# Reading an antibody interface on a VOC domain

The target is a VOC domain-containing protein, and the sequence used here may be just one domain of it. The site combines a helix, the loop that follows it and nearby strands, mixing charged side chains with hydrophobic patches.

Target sequence: MNIARLDHLVLTVTDIQRSCDFYERVLGFGITSFEENRKALTFGNQKINLHEAGKEFEPKAKAPIPGSADLCFIAKEPLDDVVTHLRNLAIPIEEGPVVCTGATSSILSVYIRDPDENLIEISNEIKK

Starting antibody Fv: VH: QITLKESGPTLVKPTQTLTLTCTVSGFSLTRHSIHWIRQPPGKALEWLGVIPLHKENVYNAAFMSRLTITKDNSKNQVVLTMNNMDPVDTATYYCARLNNWILSLAYWGQGTLVTVSS VL: DIQMTQSPSSLSASVGDRVTITCKASQDVQSFLAWYQQKPGKAPKLLIYDGSNRVTGVPDRFSGSGYGTDFTFTISSLQPEDIATYFCQQNLLALRTFGQGTKLEIK

Folding the sequences together gives this model.
């Protein structure tokens, strides 16, 4: 068995529009609708589907709880530009800059919270 | 209000272990990291280490063999332990916290002078 | 480790003078650099963050500039209360190294 990639995941949130507003404004994600009233966040060649807590679409995770995610995104911008952007939007940085282990290399990261207190890591890859 | 206060012995003999406690109030250690810094009399500030929220402790390489930082979130305490003290380790020891907006050490304790002598 | 080198190590100036202190990083730190003022017997006080931003309440005679490896701290018109030691610090890495300090005295 050879899996090529993670195609998408589902994030369960307290309020769909609030999460869409956050991810679009803060991370520059696209917002798409599908199957009538379903929402997804889009970035690069990937997406995150959104479920509203208590109104999740089937099939769903066994415990679809807001605030249960820890996500890391690789930014194209240099990290100091990311920090400036976050400040302009009044988003506090919980931790960073700090060196972490990424999937393919070391990464330089800052950590923030989304509206449901999910942990969001925004990173640059560090060249050897 | 945000406060940090260093406490512990002010006199330590060579070879002994120093233990300093930083007691904090006005914020949670689950959301903020405490850094330790020292300053030998008349000399520059030396960053010692931190216990980060999401990663392993980071220590200054010059001290990492004898330095340990631990914390107890329920007691609002961060503890610095430094083994095998020497007279050159005489310094004022500070704990400090970042402002998460500024990303710089904005909140400092008053410092405690630790003298290492026979 | 990123080394921070300040220049000069000491400086004497008159009230009203323009004072300039430089800080050089051994590696590119982008804009992640802070300036501190420390008076005798006191903890350091943060004045400037991200190279050029004044902390709220810091007088506008204090300023910072630079990017990458070369940074400058300026007092546009020196006041008697500005007698202190000034430190730069890089904030790019968790190992947040300080410069060796610049002792400022008034003639």
């Amino acid at each position: 068995m050879n899996i090529a990639r993670l195609d998408h995941l589902v994030l369960t949130v307290t309020d769909i529009q609030r999460s869409c507003d956050f991810y679009e404004r803060v991370l520059g994600f696209g917002i798409t609708s599908f199957e009538e009233n379903r929402k997804a966040l889009t970035f690069g060649n990937q997406k995150i589907n959104l479920h509203e807590a208590g109104k999740e679409f089937e099939p769903k995770a066994k415990a679809p709880i807001p605030g249960s995610a820890d996500l890391c995104f690789i930014a194209k911008e240099p990290l100091d530009d990311v920090v400036t952007h976050l400040r302009n939007l009044a988003i506090p940085i919980e931790e960073g800059p700090v060196v972490c282990t990424g999937a393919t290399s070391s990464i330089l990261s800052v950590y923030i919270r989304d509206p449901d207190e999910n942990l969001i890591e925004i990173s640059n890859e560090i060249k050897k | 209000q945000i406060t940090l206060k260093e406490s512990g012995p002010t006199l330590v003999k060579p070879t002994q272990t120093l233990t300093l406690t930083c007691t904090v109030s006005g914020f949670s250690l689950t959301r903020h990291s405490i850094h330790w810094i020292r300053q030998p009399p008349g000399k520059a500030l030396e960053w010692l280490g931190v216990i980060p929220l999401h990663k392993e402790n980071v220590y200054n390489a010059a001290f990492m063999s004898r330095l340990t930082i631990t914390k107890d979130n329920s007691k609002n305490q961060v503890v610095l332990t430094m083994n095998n003290m020497d007279p050159v380790d005489t310094a004022t020891y500070y704990c400090a916290r970042l402002n998460n907006w500024i990303l710089s050490l904005a909140y400092w304790g008053q410092g405690t002078l630790v003298t290492v002598s026979s | 480790d990123i080394q921070m080198t300040q220049s000069p190590s000491s400086l004497s100036a008159s009230v009203g003078d323009r004072v300039t202190i430089t800080c050089k990083a051994s590696q590119d730190v982008q804009s992640f650099l802070a300036w501190y003022q420390q008076k005798p017997g006191k903890a350091p006080k943060l004045l400037i963050y991200d190279g050029s931003n004044r902390v709220t309440g810091v007088p506008d005679r204090f300023s910072g500039s630079g990017y990458g490896t070369d940074f400058t701290f300026t007092i546009s018109s020196l006041q008697p209360e500005d007698i202190a030691t000034y430190f730069c610090q890089q904030n790019l890495l968790a190992l947040r190294t300080f410069g060796q300090g610049t002792k400022l005295e008034i003639k």

All structures and binding outcomes here are computed, not measured. Numbering runs sequentially along each chain. Antibody residues are marked heavy or light, and the rest belong to the target.

The heavy chain meets the loop around Ile93, Glu94 and Glu95, while the light chain covers helix residues Asp80 and Arg87. Each variant is compared with its parent, the best design so far.

## Around the acidic loop

The first variant combines heavy His54→Arg and heavy Lys55→Tyr. The histidine hydrogen-bonds to Glu94 and Glu95 and rests against Tyr111 and Leu119, while the lysine contacts Cys100. The pair is predicted to destabilize the complex. No reliable pose emerges, but the replacements may be too bulky here.

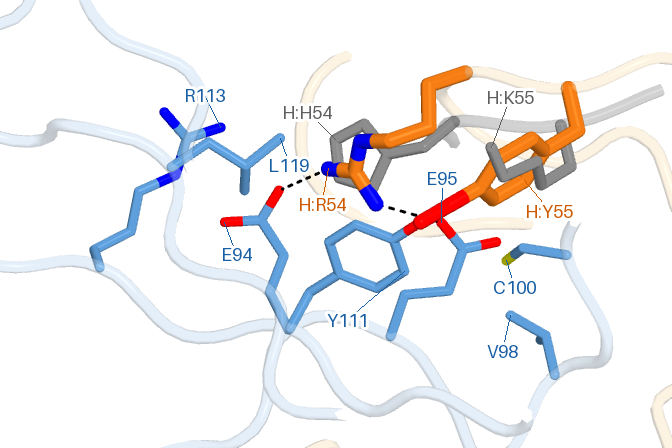
Heavy His54→Arg and Lys55→Tyr near Glu94, Glu95 and Cys100, with old side chains gray, new ones orange and target residues blue. Throughout, dashed lines are the polar contacts of just the one model drawn; only those that persist from model to model count as bonds in the text.

Heavy Ser33→Tyr replaces a hydrogen-bond partner of Glu95, and light Arg96→Gln changes a residue grazing target Gly96 and Pro97. Strong destabilization is predicted. The binding geometry is uncertain, though a tyrosine ring might not fit where serine does.

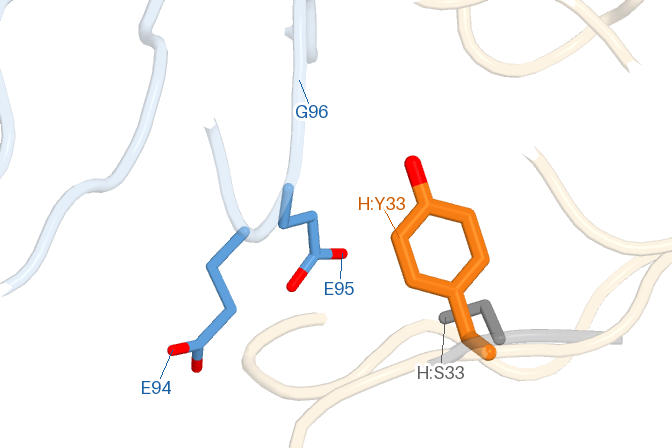
Heavy Ser33→Tyr beside target Glu94, Glu95 and Gly96.

Next come heavy Leu53→Lys and heavy Asn100→Val. The leucine lies against Glu94 and Glu95, and the asparagine pairs backbone to backbone with Ile93. This variant is predicted to destabilize the complex greatly and cannot be placed with confidence. Adding positive charge near the glutamates may not make up for disturbed packing.

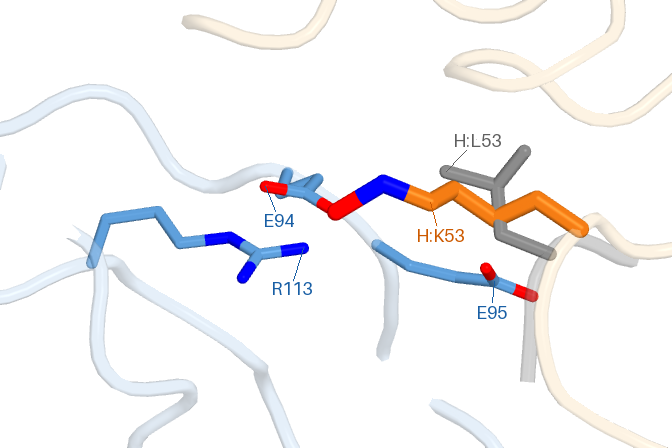
Heavy Leu53→Lys with Glu94, Glu95 and Arg113.

Heavy Arg31→Lys is paired with light Asn91→Val. The arginine forms salt bridges with Glu94 and Glu117 close to the like-charged Arg113, and the asparagine skims Pro97. Predicted stability is about unchanged, so the parent stays. Both new residues make only faint contact, while light Arg96 gains a hydrogen bond to the Pro97 backbone. That bond, or reduced repulsion, may offset the lost salt bridges.

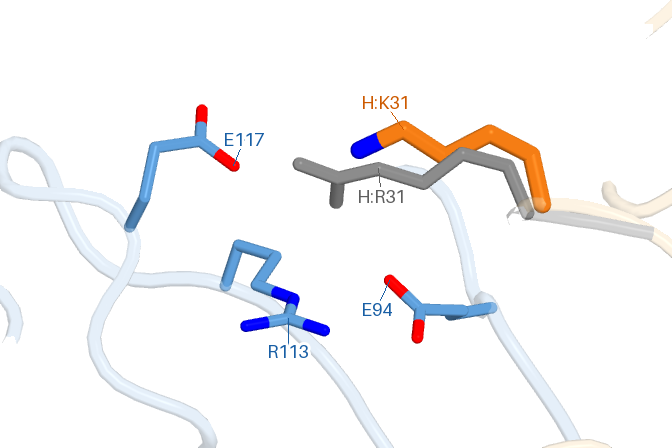
Heavy Arg31→Lys among Glu94, Arg113 and Glu117.

## The start of the helix and the nearby strands

Light Gln30→Lys and light Leu92→Phe alter, respectively, a hydrogen bond to the Asp80 backbone and a contact with Leu108. Together they are predicted to destabilize the complex severely. Without a dependable pose the cause is unclear, though crowding by phenylalanine is possible.

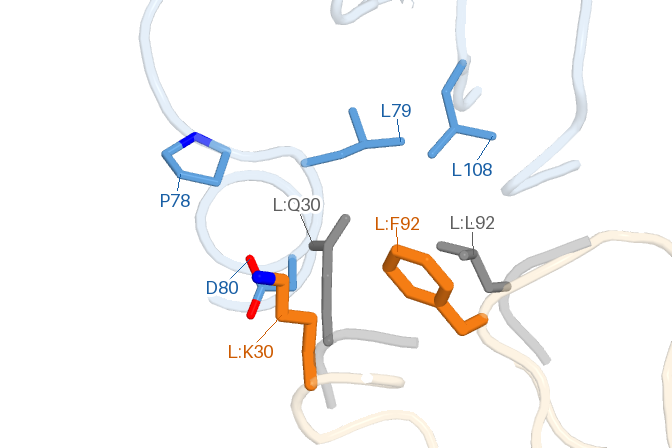
Light Gln30→Lys and Leu92→Phe near Asp80 and Leu108.

Heavy Lys55→Thr shortens the side chain resting on Cys100, and light Leu93→Thr changes one that brushes Pro97 and Val99. The variant is predicted to stabilize the complex and becomes the parent. Heavy Thr55 sits loosely by Glu95, Val98, Val99, Cys100 and Tyr111, and light Thr93 keeps its faint contacts. These contacts do not explain the gain.

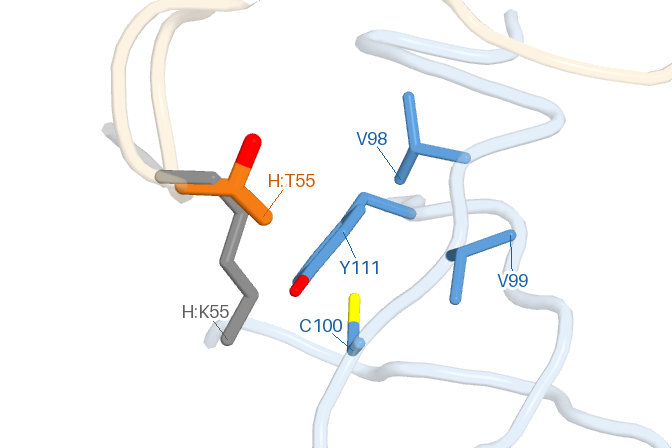
Heavy Lys55→Thr beside Val98, Val99, Cys100 and Tyr111.

Light Gln30→Asn and light Ser31→Asn change two residues that both touch and hydrogen-bond to Asp80. The prediction is a destabilized complex. Light Asn30 still bonds to Asp80, but light Asn31 only leans on it. Losing the serine's bonds may outweigh a backbone bond regained between heavy Asn100 and Ile93.

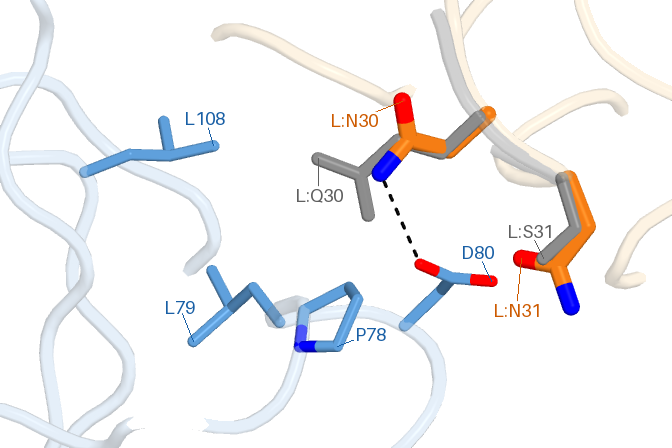
Light Gln30→Asn and Ser31→Asn around Leu79 and Asp80.

Heavy Pro52→Arg and light Thr93→Val involve marginal contacts, the proline's with Glu95 and the threonine's with Pro97 and Val99. They are predicted to destabilize the complex sharply. No trustworthy pose results, but arginine may be too long for this space despite its complementary charge.

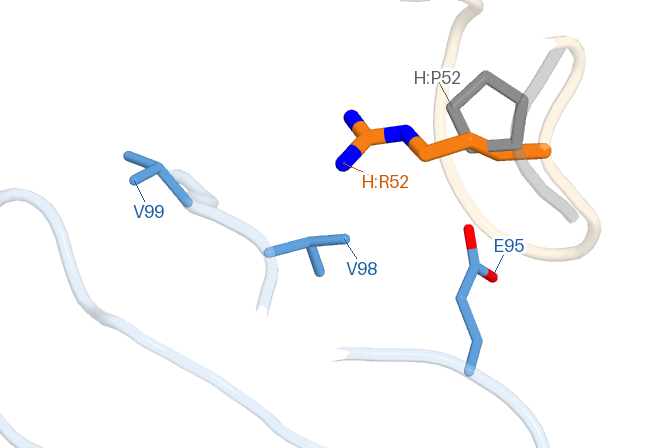
Heavy Pro52→Arg near Glu95, Val98 and Val99.

## The central loop and its flanks

Heavy Asn100→Gln comes alone, at a residue that only grazes Ile93 and Glu94 in this parent. It is predicted to stabilize the complex and is carried forward. The glutamine packs against Pro92 and pairs with the Ile93 backbone, while light Arg96 gains a bond to the backbone of target Gly96. The extra methylene probably supplies the reach to Pro92.

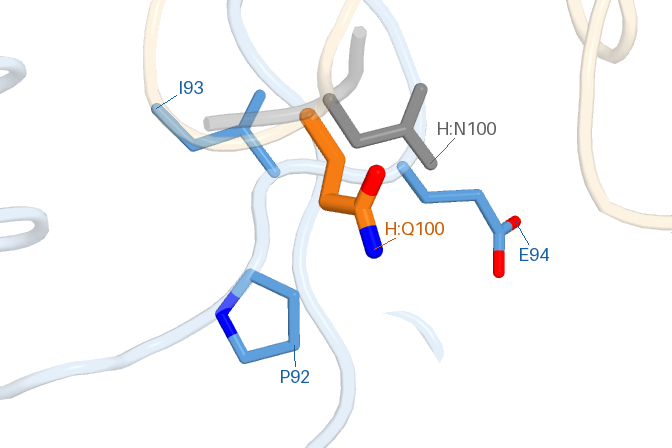
Heavy Asn100→Gln alongside Pro92, Ile93 and Glu94.

Heavy Leu53→Ile reshapes the side chain lying on Glu94 and Glu95, while light Asn53→Phe replaces one just within reach of Arg87. A large destabilization is predicted. Isoleucine keeps the leucine's contacts, phenylalanine finds no steady partner, and light Ser31 loses its packing against Asp80. These modest changes leave the size of the loss unexplained.

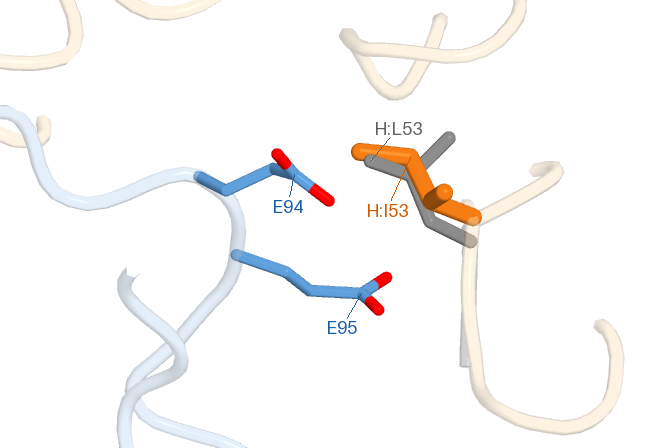
Heavy Leu53→Ile next to Glu94 and Glu95.

Heavy Thr55→Phe, at the loose contact around Val98 and Cys100, accompanies light Leu92→Asp, at the contact with Leu108. This pair is predicted to destabilize the complex strongly, and its pose is uncertain. The ring may crowd the strand, and aspartate is a poor match for a hydrophobic neighbor.

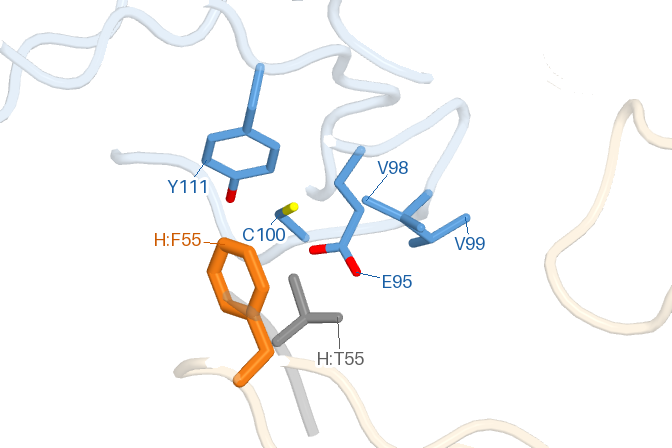
Heavy Thr55→Phe, laid onto the parent's pose, near Glu95, Val98, Cys100 and Tyr111.

Another variant joins heavy Pro52→Leu with light Gln30→Leu. The proline hardly reaches Glu95, and the glutamine bonds to the Asp80 backbone. The edits are predicted to stabilize the complex, and both are kept. Heavy Leu52 nestles against Glu95 and Val98, light Leu30 contacts Asp80 without the hydrogen bond, and light Ala94 gains a backbone pairing with Pro97. Closer fit along this stretch of the target may explain the gain, though neither edit is tested alone.

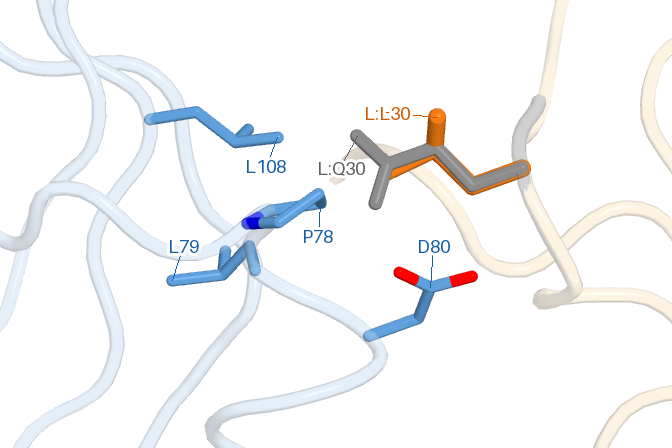
Light Gln30→Leu near Pro78, Leu79, Asp80 and Leu108.

## Heavy CDR3 and the surrounding contacts

Heavy Gln100→Asn shortens the residue contacting Pro92 and Ile93, and light Asn53→Lys changes the one skimming Arg87. The combination is predicted to destabilize the complex. Heavy Asn100 bonds to Ile93 but gives up the Pro92 packing, and light Ala94 loses its bond to Pro97. The lysine also puts positive charge beside Arg87, which may add repulsion.

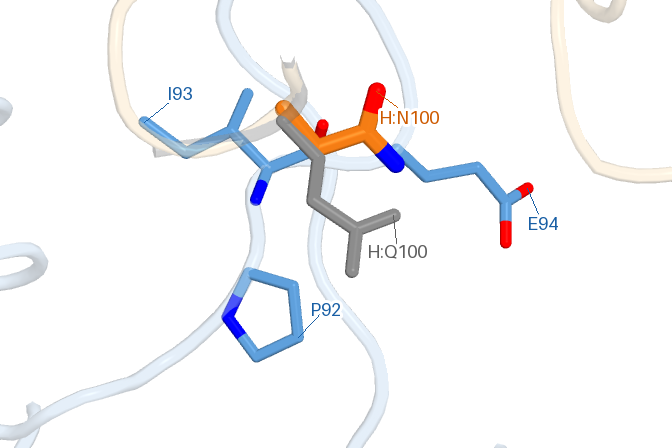
Heavy Gln100→Asn with Pro92, Ile93 and Glu94.

The same heavy Gln100→Asn edit next appears with light Thr93→Ile, where threonine lightly touches Pro97 and Val99. Destabilization is again predicted. Isoleucine adds only a glancing contact with Leu108, apparently too little to replace the lost Pro92 packing and light Ala94 bond.

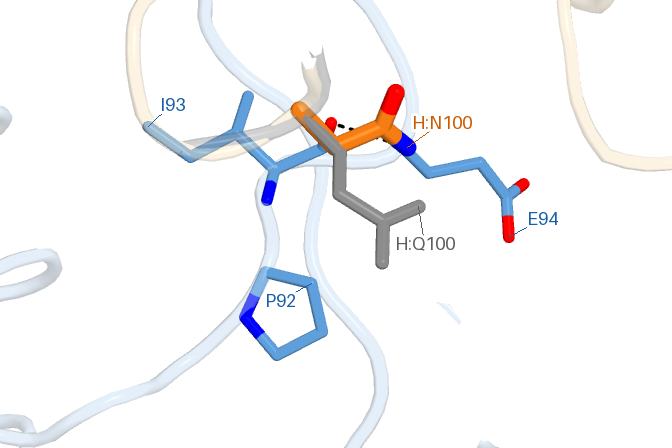
Pro92, Ile93 and Glu94 around heavy Gln100→Asn.

Heavy Gln100→Asn is then combined with light Leu30→Arg, replacing the leucine against Asp80. This too is predicted to destabilize the complex. Arginine hydrogen-bonds to Asn124, but light Ser31 and light Ala94 lose backbone bonds. All three reversions keep the Ile93 backbone pairing, suggesting that glutamine's advantage lies elsewhere, perhaps at Pro92.

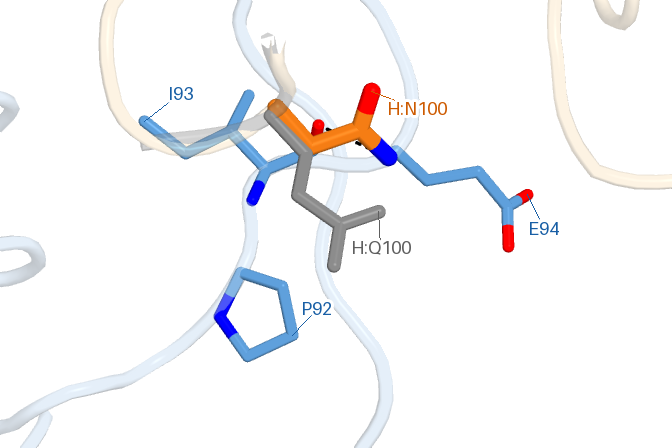
Heavy Gln100→Asn beside target residues Pro92 to Glu94.

Heavy Trp101→Leu and heavy Ile102→Trp move a large ring one position along. The original tryptophan contacts Ala90 and Pro92 and bonds through its backbone to Arg87, which the isoleucine only brushes. The variant is predicted to stabilize the complex and becomes the parent. Heavy Leu101 keeps that bond and packs against Arg87 and Ala90, while heavy Trp102 stays peripheral. Elsewhere, Glu95 gains hydrogen bonds with heavy Thr55 and loses one with heavy Ser33, so the benefit may come from a small resettling of the interface.

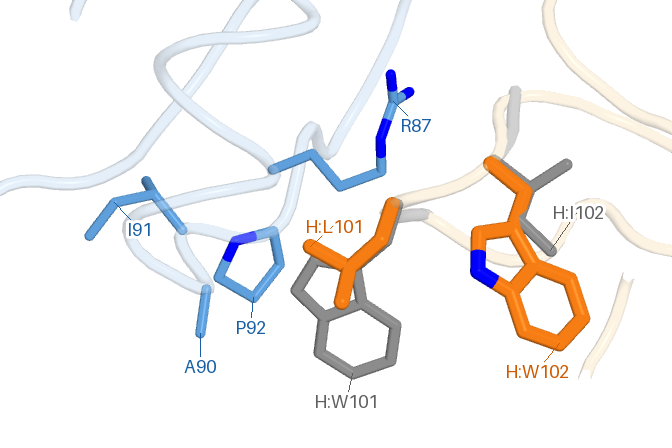
Heavy Trp101→Leu and Ile102→Trp near Arg87, Ala90, Ile91 and Pro92.

Heavy Arg31→His replaces the salt-bridge partner of Glu94 and Glu117. It is predicted to leave stability much the same and is not kept. Histidine only grazes Glu94. As with lysine, relief from Arg113 repulsion may balance the lost attraction.

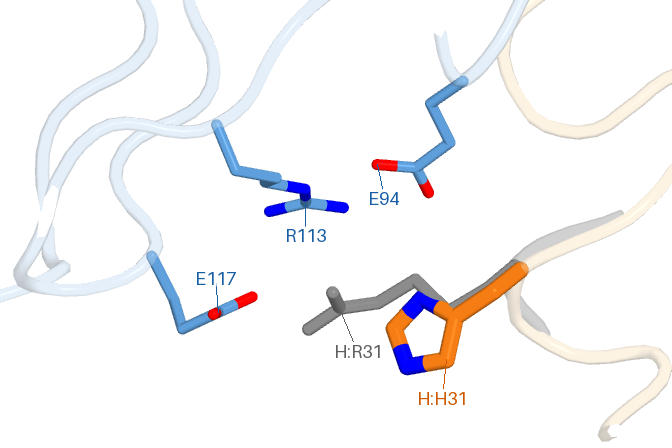
Heavy Arg31→His among Glu94, Arg113 and Glu117.

## The whole interface

The best design carries heavy Pro52→Leu, Lys55→Thr, Asn100→Gln, Trp101→Leu and Ile102→Trp, plus light Gln30→Leu and Leu93→Thr. It is predicted to form a far more stable complex than the starting design, with a confidently modelled interface.

Final sequence: VH: QITLKESGPTLVKPTQTLTLTCTVSGFSLTRHSIHWIRQPPGKALEWLGVILLHTENVYNAAFMSRLTITKDNSKNQVVLTMNNMDPVDTATYYCARLNQLWLSLAYWGQGTLVTVSS VL: DIQMTQSPSSLSASVGDRVTITCKASQDVLSFLAWYQQKPGKAPKLLIYDGSNRVTGVPDRFSGSGYGTDFTFTISSLQPEDIATYFCQQNLTALRTFGQGTKLEIK

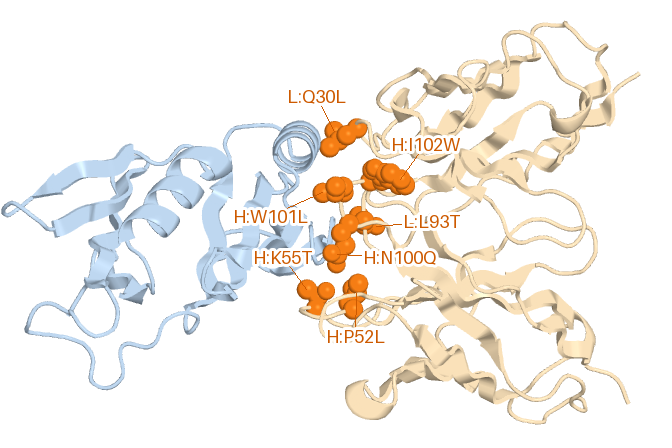
The final complex, with the target pale blue, the antibody pale orange and changed side chains as orange spheres.

Along the target's loop, the predictions favor backbone hydrogen bonds backed by close packing. The clearest case is glutamine at heavy 100, spanning Pro92 and Ile93. Around Glu94 and Glu95, they favor leucines at heavy 52 and 53, histidine at heavy 54 and a small polar threonine at heavy 55, although this evidence comes from paired edits. The salt bridges of heavy Arg31 appear dispensable.

On the helix, the favored design surrounds Asp80 with light Leu30 and hydrogen bonds from light Ser31 and Tyr67. It meets Arg87 with light Asp50 and heavy Leu101. Hydrophobic heavy Leu103 and light Phe32, neither of them varied, cover Val83 and Pro97, and light Leu92 covers Leu108.

The predictions disfavor variants with aromatic rings at heavy 33 or 55, replacements for light Leu92, or new positive charges at heavy 52 to 54 or light 30 and 53. Although the site is rich in acidic residues, fit appears to matter more than added opposite charge.